# Fitting a helical minibinder to a MoaD family protein

How can a small protein cover exposed aromatic rings when charged side chains lie right beside them? Burying a ring is generally favorable, while burying an unpaired charge is costly. That was the problem posed by this site on a MoaD family protein from Thermoprotei. All structures and binding effects described here came from computation, not experiment.

Target sequence: MNIKVRYYALFRELVRRSEEVLSLRDDTSLKELLNELARKYPKLGSFIDSGAYIVLRNSHPISDADLKTALKEGDVVDLMPPSSGGSIEVRLLRKDDNVSLDELIREVKTVNGIETSGAVAIYVGFVKGVVNGVKVRELVYESNEEFTLRALNRILQEVVAKNDRIKAVKVLHRVGSYRQGDEVFYVIVAGVSRRDVIPALTEIVERVKHETGIWKLEIRDDGSYWVLGDGVRVRSEGSNTS

Starting binder, 73 residues: KITVDEIISAMMELLGELDEKPANEEEVEEAIEKIRELLEKFIKENGEETKKATKELLKRFTRNAKYILKENQ

In silico complex, binder last:
Amino acid sequence: MNIKVRYYALFRELVRRSEEVLSLRDDTSLKELLNELARKYPKLGSFIDSGAYIVLRNSHPISDADLKTALKEGDVVDLMPPSSGGSIEVRLLRKDDNVSLDELIREVKTVNGIETSGAVAIYVGFVKGVVNGVKVRELVYESNEEFTLRALNRILQEVVAKNDRIKAVKVLHRVGSYRQGDEVFYVIVAGVSRRDVIPALTEIVERVKHETGIWKLEIRDDGSYWVLGDGVRVRSEGSNTS
Amino acid sequence: KITVDEIISAMMELLGELDEKPANEEEVEEAIEKIRELLEKFIKENGEETKKATKELLKRFTRNAKYILKENQ
């Protein structure tokens, strides 16, 4: 028999598709289907094995008692993380994209489940004008955008999944060329208390810098340099020949 | 003569290719080895003083490429 499985939110990212059709034995149960998916997708499997999921069969929620029920030809199974996973937004921005901190703060204060929350933490990164006594004329941010968006989304999903007191997270990062004082990197975290949001903000900022494949080129008075982290820079030789 | 700009461009392209279709362990290791070979050529052509930077480039690429593999397991 053929069963359609649809994946939502984090689970869509873990399997890298929104849906698939599986050919199964005619007497396959929903529990057996979930076990098959856990073997096929090990990262999804850790959620399945721990019971950290919501499953619908033909749009009806399924309890643990109903997992042993046999599936039928053409059934549609929806699989998603628990609703306590929080609201997530990631964006890559161009120069002409406007950002309003007031709007971002307002947006996170309207998410579902916010009524128990009392804290928002914000990080804004902006372009430095001087590095080690040398004027920086321009910063250029480059990335493979599909990889970067997936990595950003993964980071935020993991942060939210491990602490249900985080209710909303947003990361916005610019790509392209920017000058001193331009804001290029925004992280917003809303949650129950400061003990939730401040550590989460710190983790997100650090992980975005190391895990997302965003490359930073500094165009300085003394040359152009790729910034590699930990104070390490390497001179760019060919990017400005035109 | 190979430039660091060309190597970083290749890193971004390879990460995109690995991520587009879930890469297996062999494909990830092959991509890492390809970047290692480019970095070794860069050191030979530009001198030993570039060794610290190339070590950081390889470390960063390896981390990102293996993260794709962990997501697929």
């Amino acid at each position: 028999m053929n069963i359609k499985v649809r994946y939502y939110a984090l689970f869509r990212e873990l399997v890298r598709r929104s849906e698939e059709v599986l050919s199964l034995r005619d007497d396959t149960s929903l529990k057996e289907l979930l076990n098959e998916l856990a073997r096929k997708y090990p990262k999804l499997g850790s959620f399945i094995d721990s019971g950290a999921y919501i499953v619908l069969r033909n749009s009806h929620p399924i309890s643990d008692a109903d997992l042993k029920t046999a599936l039928k030809e053409g059934d549609v199974v929806d699989l998603m993380p628990p609703s306590s996973g929080g609201s997530i937004e990631v964006r890559l921005l161009r120069k002409d994209d406007n950002v309003s901190l007031d709007e971002l703060i307002r947006e996170v204060k309207t998410v579902n489940g916010i009524e128990t929350s009392g804290a928002v933490a914000i990080y804004v990164g902006f372009v430095k004008g001087v590095v080690n006594g040398v004027k920086v004329r321009e910063l250029v941010y480059e990335s493979n955008e599909e990889f970067t968006l997936r990595a950003l989304n993964r980071i935020l999903q993991e942060v939210v999944a491990k602490n249900d007191r985080i209710k909303a997270v947003k990361v916005l990062h610019r790509v392209g060329s920017y000058r001193q004082g331009d804001e290029v990197f925004y992280v917003i975290v809303a949650g129950v208390s400061r003990r939730d949001v401040i550590p989460a903000l710190t983790e997100i900022v650090e992980r975005v810098k190391h895990e997302t494949g965003i490359w930073k080129l500094e165009i300085r008075d003394d040359g152009s340099y790729w910034v590699l982290g930990d104070g390490v820079r390497v001179r760019s030789e060919g990017s400005n020949t035109s | 003569k190979i430039t660091v700009d060309e190597i970083i461009s290749a890193m971004m392209e390879l990460l995109g290719e690995l991520d587009e279709k879930p890469a297996n362990e062999e494909e990830v290791e092959e991509a890492i080895e390809k970047i290692r070979e480019l970095l070794e050529k860069f050191i030979k052509e530009n001198g030993e003083e570039t060794k610290k930077a190339t070590k950081e480039l390889l470390k960063r690429f390896t981390r990102n490429a293996k993260y794709i593999l962990k997501e697929n397991q």

The binder presented helices 1 and 3 to the site. Its I8, M11, M12, L57 and R60 gathered around target W215, while L15, D19, N64 and I68 met target F147. Each mutant was made from and compared with the reference, meaning the best design up to that point. Residues belong to the binder unless marked as the target's.

## The charged rim and the target's W215 strand

L18V/D19E/P22N left predicted binding about unchanged and was not kept. D19 had formed salt bridges with target R16 and R150; the longer glutamate paired with target R150 and R154, plausibly an even trade. Positions 18 and 22 made little or no contact in either form.

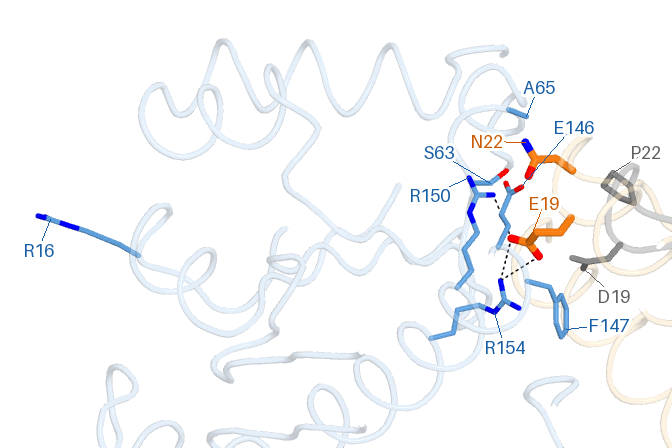
D19E and P22N near target R16, F147, R150 and R154, with old side chains gray, new ones orange and target residues blue. These views use one predicted model apiece and draw its polar contacts as dashes; some don't hold up in repeat predictions, and the text doesn't count them.

V4F/R60M brought a large predicted loss. V4 had rested on target V234, and R60 had lain against target W215 while hydrogen bonding to the backbone of target I214. Phenylalanine is much bulkier than valine, and methionine's side chain cannot donate that bond, but the mutant could not be placed reliably, so the cause remained uncertain.

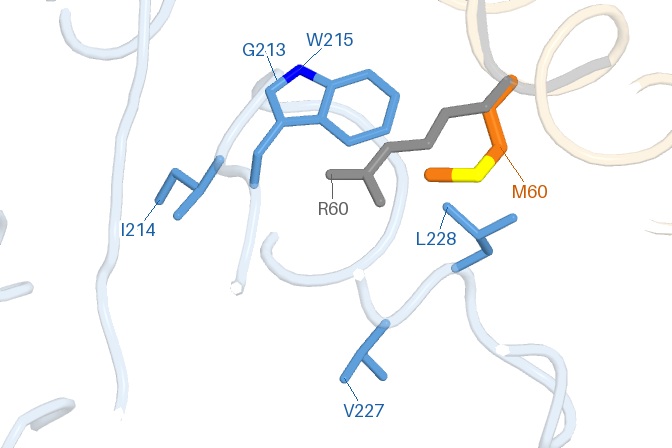
R60M, overlaid on the reference pose, beside target I214, W215 and L228.

## Helix 3 and the face around target F147

Y67I/E71L was far more likely to bind, by the model, and became the reference. Y67 had leaned on target R154, whereas I67 contacted target F147 and E211. Position 71 gave up a salt bridge with target R16 to lie against target F147, R150 and R154, with a backbone hydrogen bond to that R150. The pair probably helped by covering the ring and the nonpolar stems of the arginines, though neither substitution was tested alone. R60 also gained a hydrogen bond to the backbone of target V227.

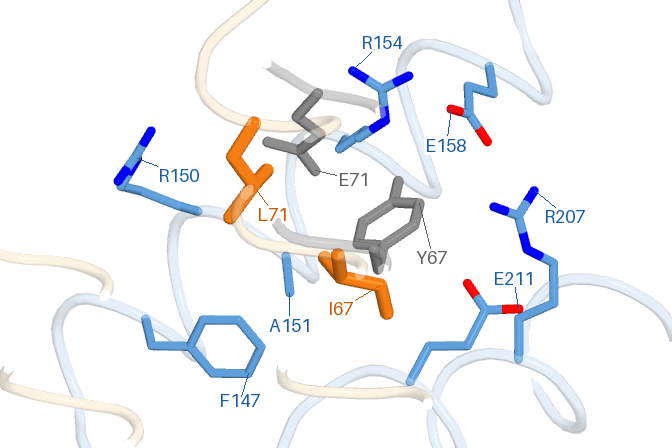
Y67I and E71L among target F147, R150, R154 and E211.

With R60S/L71Q, the predicted loss was large. The short serine lost both of R60's bonds to the target backbone and scarcely reached target W215. Q71 stayed against the two target arginines but left target F147. Both rings thus lost cover, and either change could have been responsible.

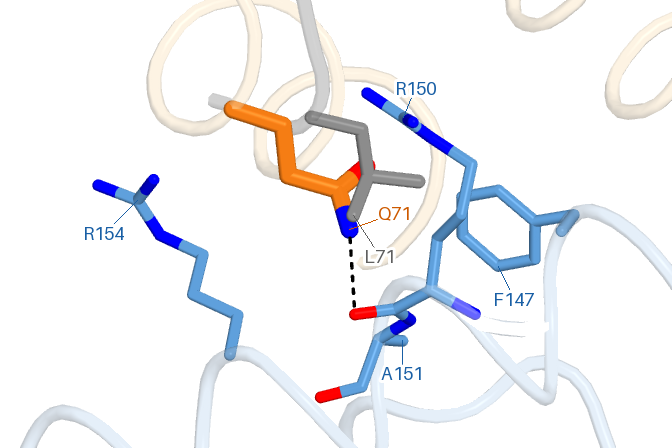
L71Q with target F147, R150, A151 and R154.

## The target's strands and the loop beside them

I8W/E56V/N72A made the binder much less likely to bind, by the model. In the reference, I8 sat against target W215 and W226, E56 touched target L228 and V232, and N72 hydrogen bonded to target R150. A third tryptophan may have crowded the target's pair, but no dependable structure of the complex emerged to show it.

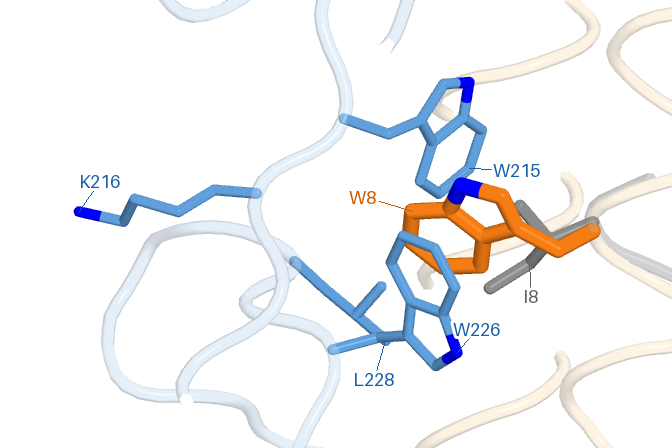
I8W, overlaid on the reference pose, near target W215, W226 and L228.

K52Q/R60V produced a predicted loss. K52 had only grazed target V232, so glutamine gave up little there. V60 still touched target W215 but could not bond to the backbone of target I214 or V227, which suggested that nonpolar contact alone did not replace the arginine.

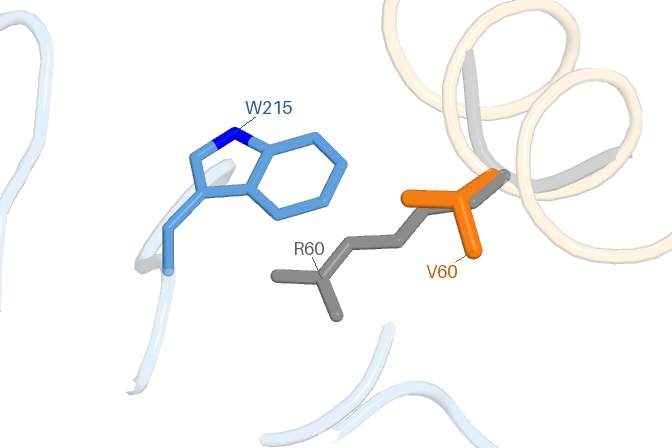
R60V beside target W215, with the reference overlaid on the mutant's pose.

## The outer turns of helix 3

I67L/L71K was less likely to bind, by the model. L67 kept target E211 but lost target F147, and K71 held none of the former leucine's contacts. A positive charge was probably ill suited to a position beside two target arginines, although the altered branching at 67 may also have mattered.

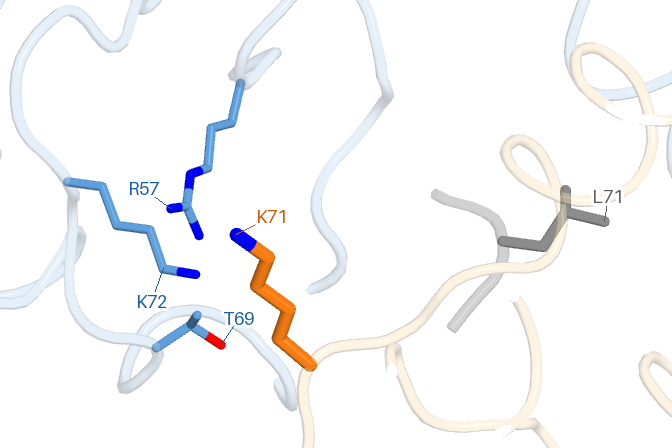
L71K with target R57, T69 and K72, the reference overlaid on the mutant's pose.

For R63Y/K70Q, the result was a predicted loss. Tyrosine exchanged R63's salt bridge with target E211 for a hydrogen bond and added contact with target H210. Q70 hydrogen bonded to target R154 but no longer lay along it. The new contacts apparently did not repay the lost charge pairing and packing.

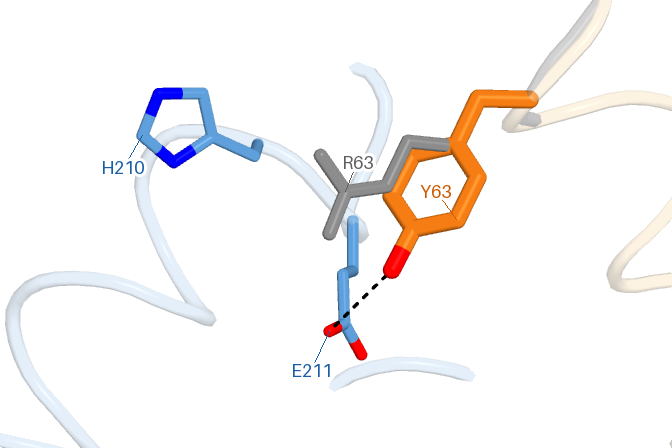
R63Y beside target H210 and E211, with the two binders overlaid.

N64M/K70Y/N72E led to a large predicted loss. M64 reached beyond target F147 to target E211, G213 and W215, and E72 turned a hydrogen bond with target R150 into a salt bridge. However, Y70 nearly lost touch with target R154, and I67 came off target F147. Disturbing those neighbors may have outweighed the additions.

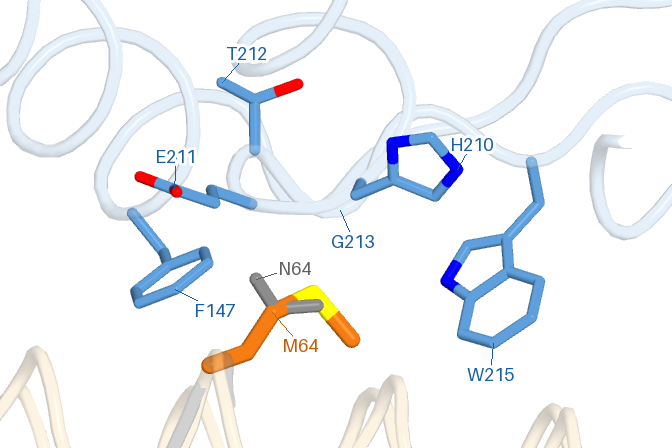
N64M near target F147, E211, G213 and W215, with the two binders overlaid.

## Helices 1 and 3 across the site

V4L/D19Y was much less likely to bind, by the model. L4 still met target V234. Y19 lay against target E146, F147 and R150 without aspartate's salt bridge, while L15 lost target F147 and E20 approached the like charge of target E146. The bulky ring may have unsettled this end of helix 1.

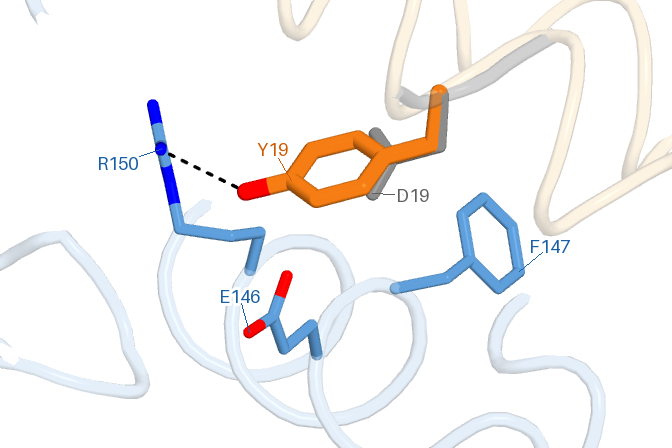
D19Y beside target E146, F147 and R150, with the two binders overlaid.

V4I/R60Q gave a predicted loss. I4 preserved the contact with target V234. Q60 abandoned target W215 and both of arginine's backbone partners, turning to target L228 and the backbone of target G229. Leaving the tryptophan was a plausible cost.

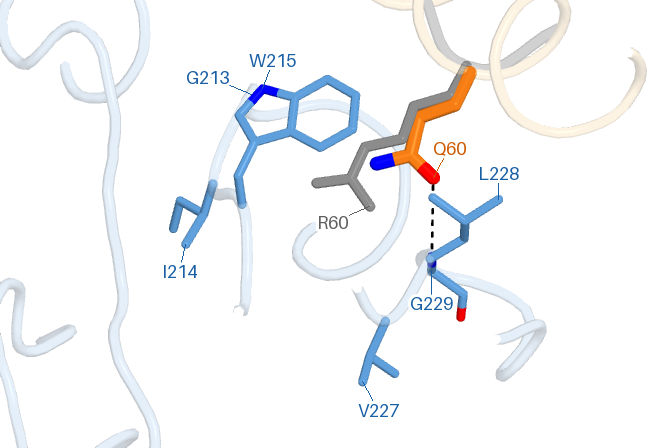
R60Q among target I214, W215, V227, L228 and G229.

L15M/G16H/I67H incurred a large predicted loss. Positions 15 and 16 kept similar contacts, but H67 left target F147 for target A151 and a bond to the backbone of target E211. The whole binder shifted. As with L67, lost contact with the ring accompanied a poorer prediction.

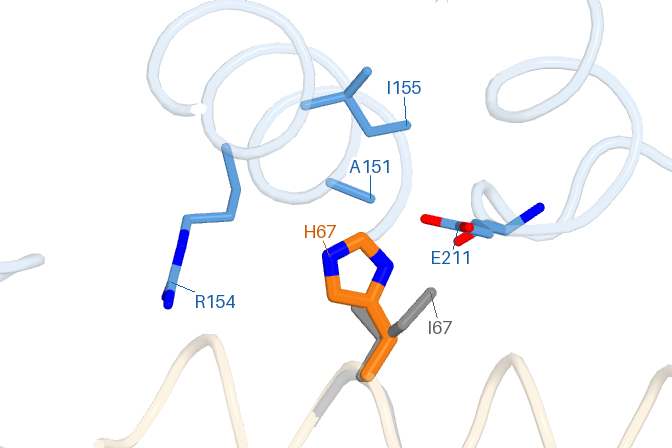
I67H near target A151, R154 and E211, with the two binders overlaid.

S9R/D19L/N64L delivered a large predicted gain and became the reference. Where S9 had lacked a stable partner, R9 formed a salt bridge with target E142. L19 surrendered its salt bridge but lay against target E146, F147 and R150, and L64 added target E211, T212 and G213 to its contact with target F147. A more nonpolar enclosure of the ring, plus a new charge pair, could explain the gain. Y19 and M64 had reached similar partners in losing mutants, so shape or the accompanying substitutions presumably mattered. R60's bond to target V227 disappeared and was evidently dispensable here.

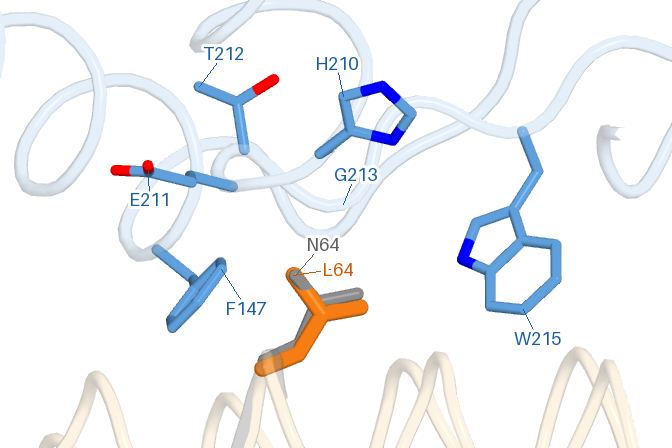
N64L with target F147, E211, T212, G213 and W215.

## The edge near target L228 and V234

V4I/R60Q/N72V made no appreciable difference to predicted binding, so the reference stood. I4 still met target V234, and position 72 remained marginal. This time Q60 retained target W215, trading the backbone bond to target I214 for one to target L228, and L64 also reached the tryptophan. That continued cover may explain why glutamine was now tolerated.

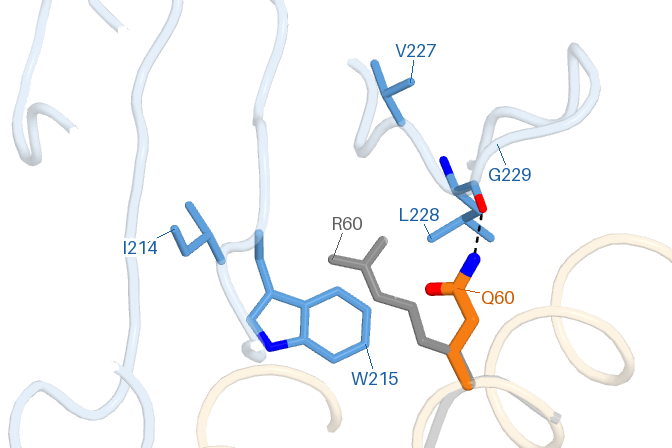
R60Q beside target I214, W215 and L228.

F42Y/N72V was about as likely to bind as the reference, by the model, and was not adopted. Before and after, position 42 on helix 2 only brushed target V234, as position 72 did target R150. Both probably lay too far out to matter.

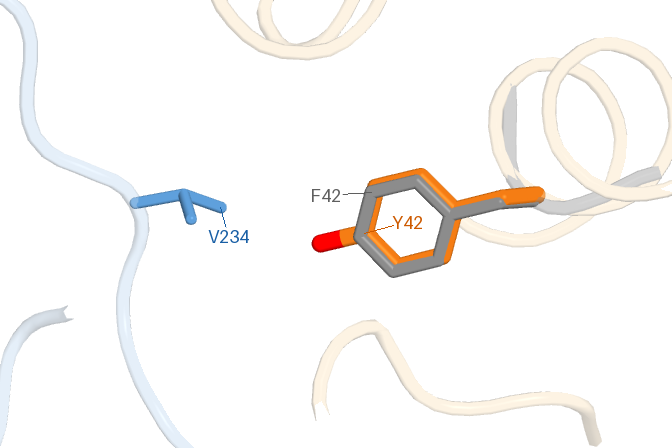
F42Y near target V234.

V4I/F42Y/N72V was likewise neutral in the prediction and was set aside. Isoleucine took over valine's contact with target V234, the other two positions stayed peripheral, and E56 lost target L228 at no evident cost.

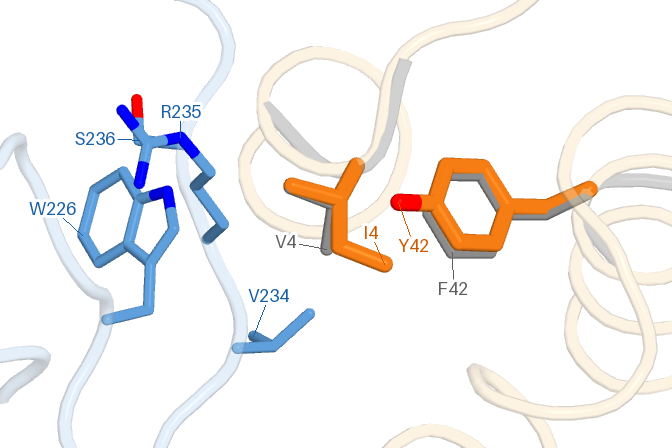
V4I and F42Y near target W226, V234 and S236, with the two binders overlaid.

## The whole interface

The best design carried S9R/D19L/N64L/Y67I/E71L, a large predicted gain over the start, and its interface was modelled with confidence.

Final sequence: KITVDEIIRAMMELLGELLEKPANEEEVEEAIEKIRELLEKFIKENGEETKKATKELLKRFTRLAKIILKLNQ

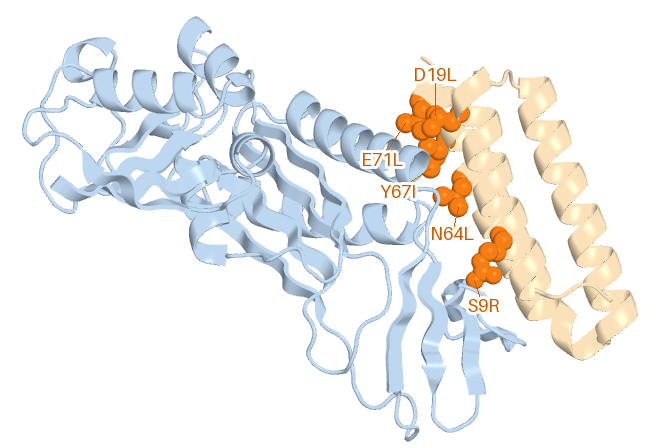
The final complex, with the target pale blue, the binder pale orange and side chains that differ from the start as orange spheres.

The predictions favored aliphatic cover for target F147, supplied by leucines at 15, 19, 64 and 71 and isoleucines at 67 and 68. Around target W215, they favored keeping the nonpolar cluster of I8, M11, M12 and L57, although only I8 was varied. Position 60 did best with a long side chain that both touched that ring and bonded to the target backbone, as arginine did and glutamine did in one setting. At the edges, valine or isoleucine suited position 4, R9 paired with target E142, and the unvaried D5 hydrogen bonded to target W226 and S236.

The choices to avoid, by the model, were aromatics at 4, 8, 19, 63 or 70, serine or nonpolar residues at 60, leucine or histidine at 67, and glutamine or lysine at 71. Each was tested alongside other substitutions, so the individual cautions were less certain than the overall preference for keeping target F147 and W215 covered.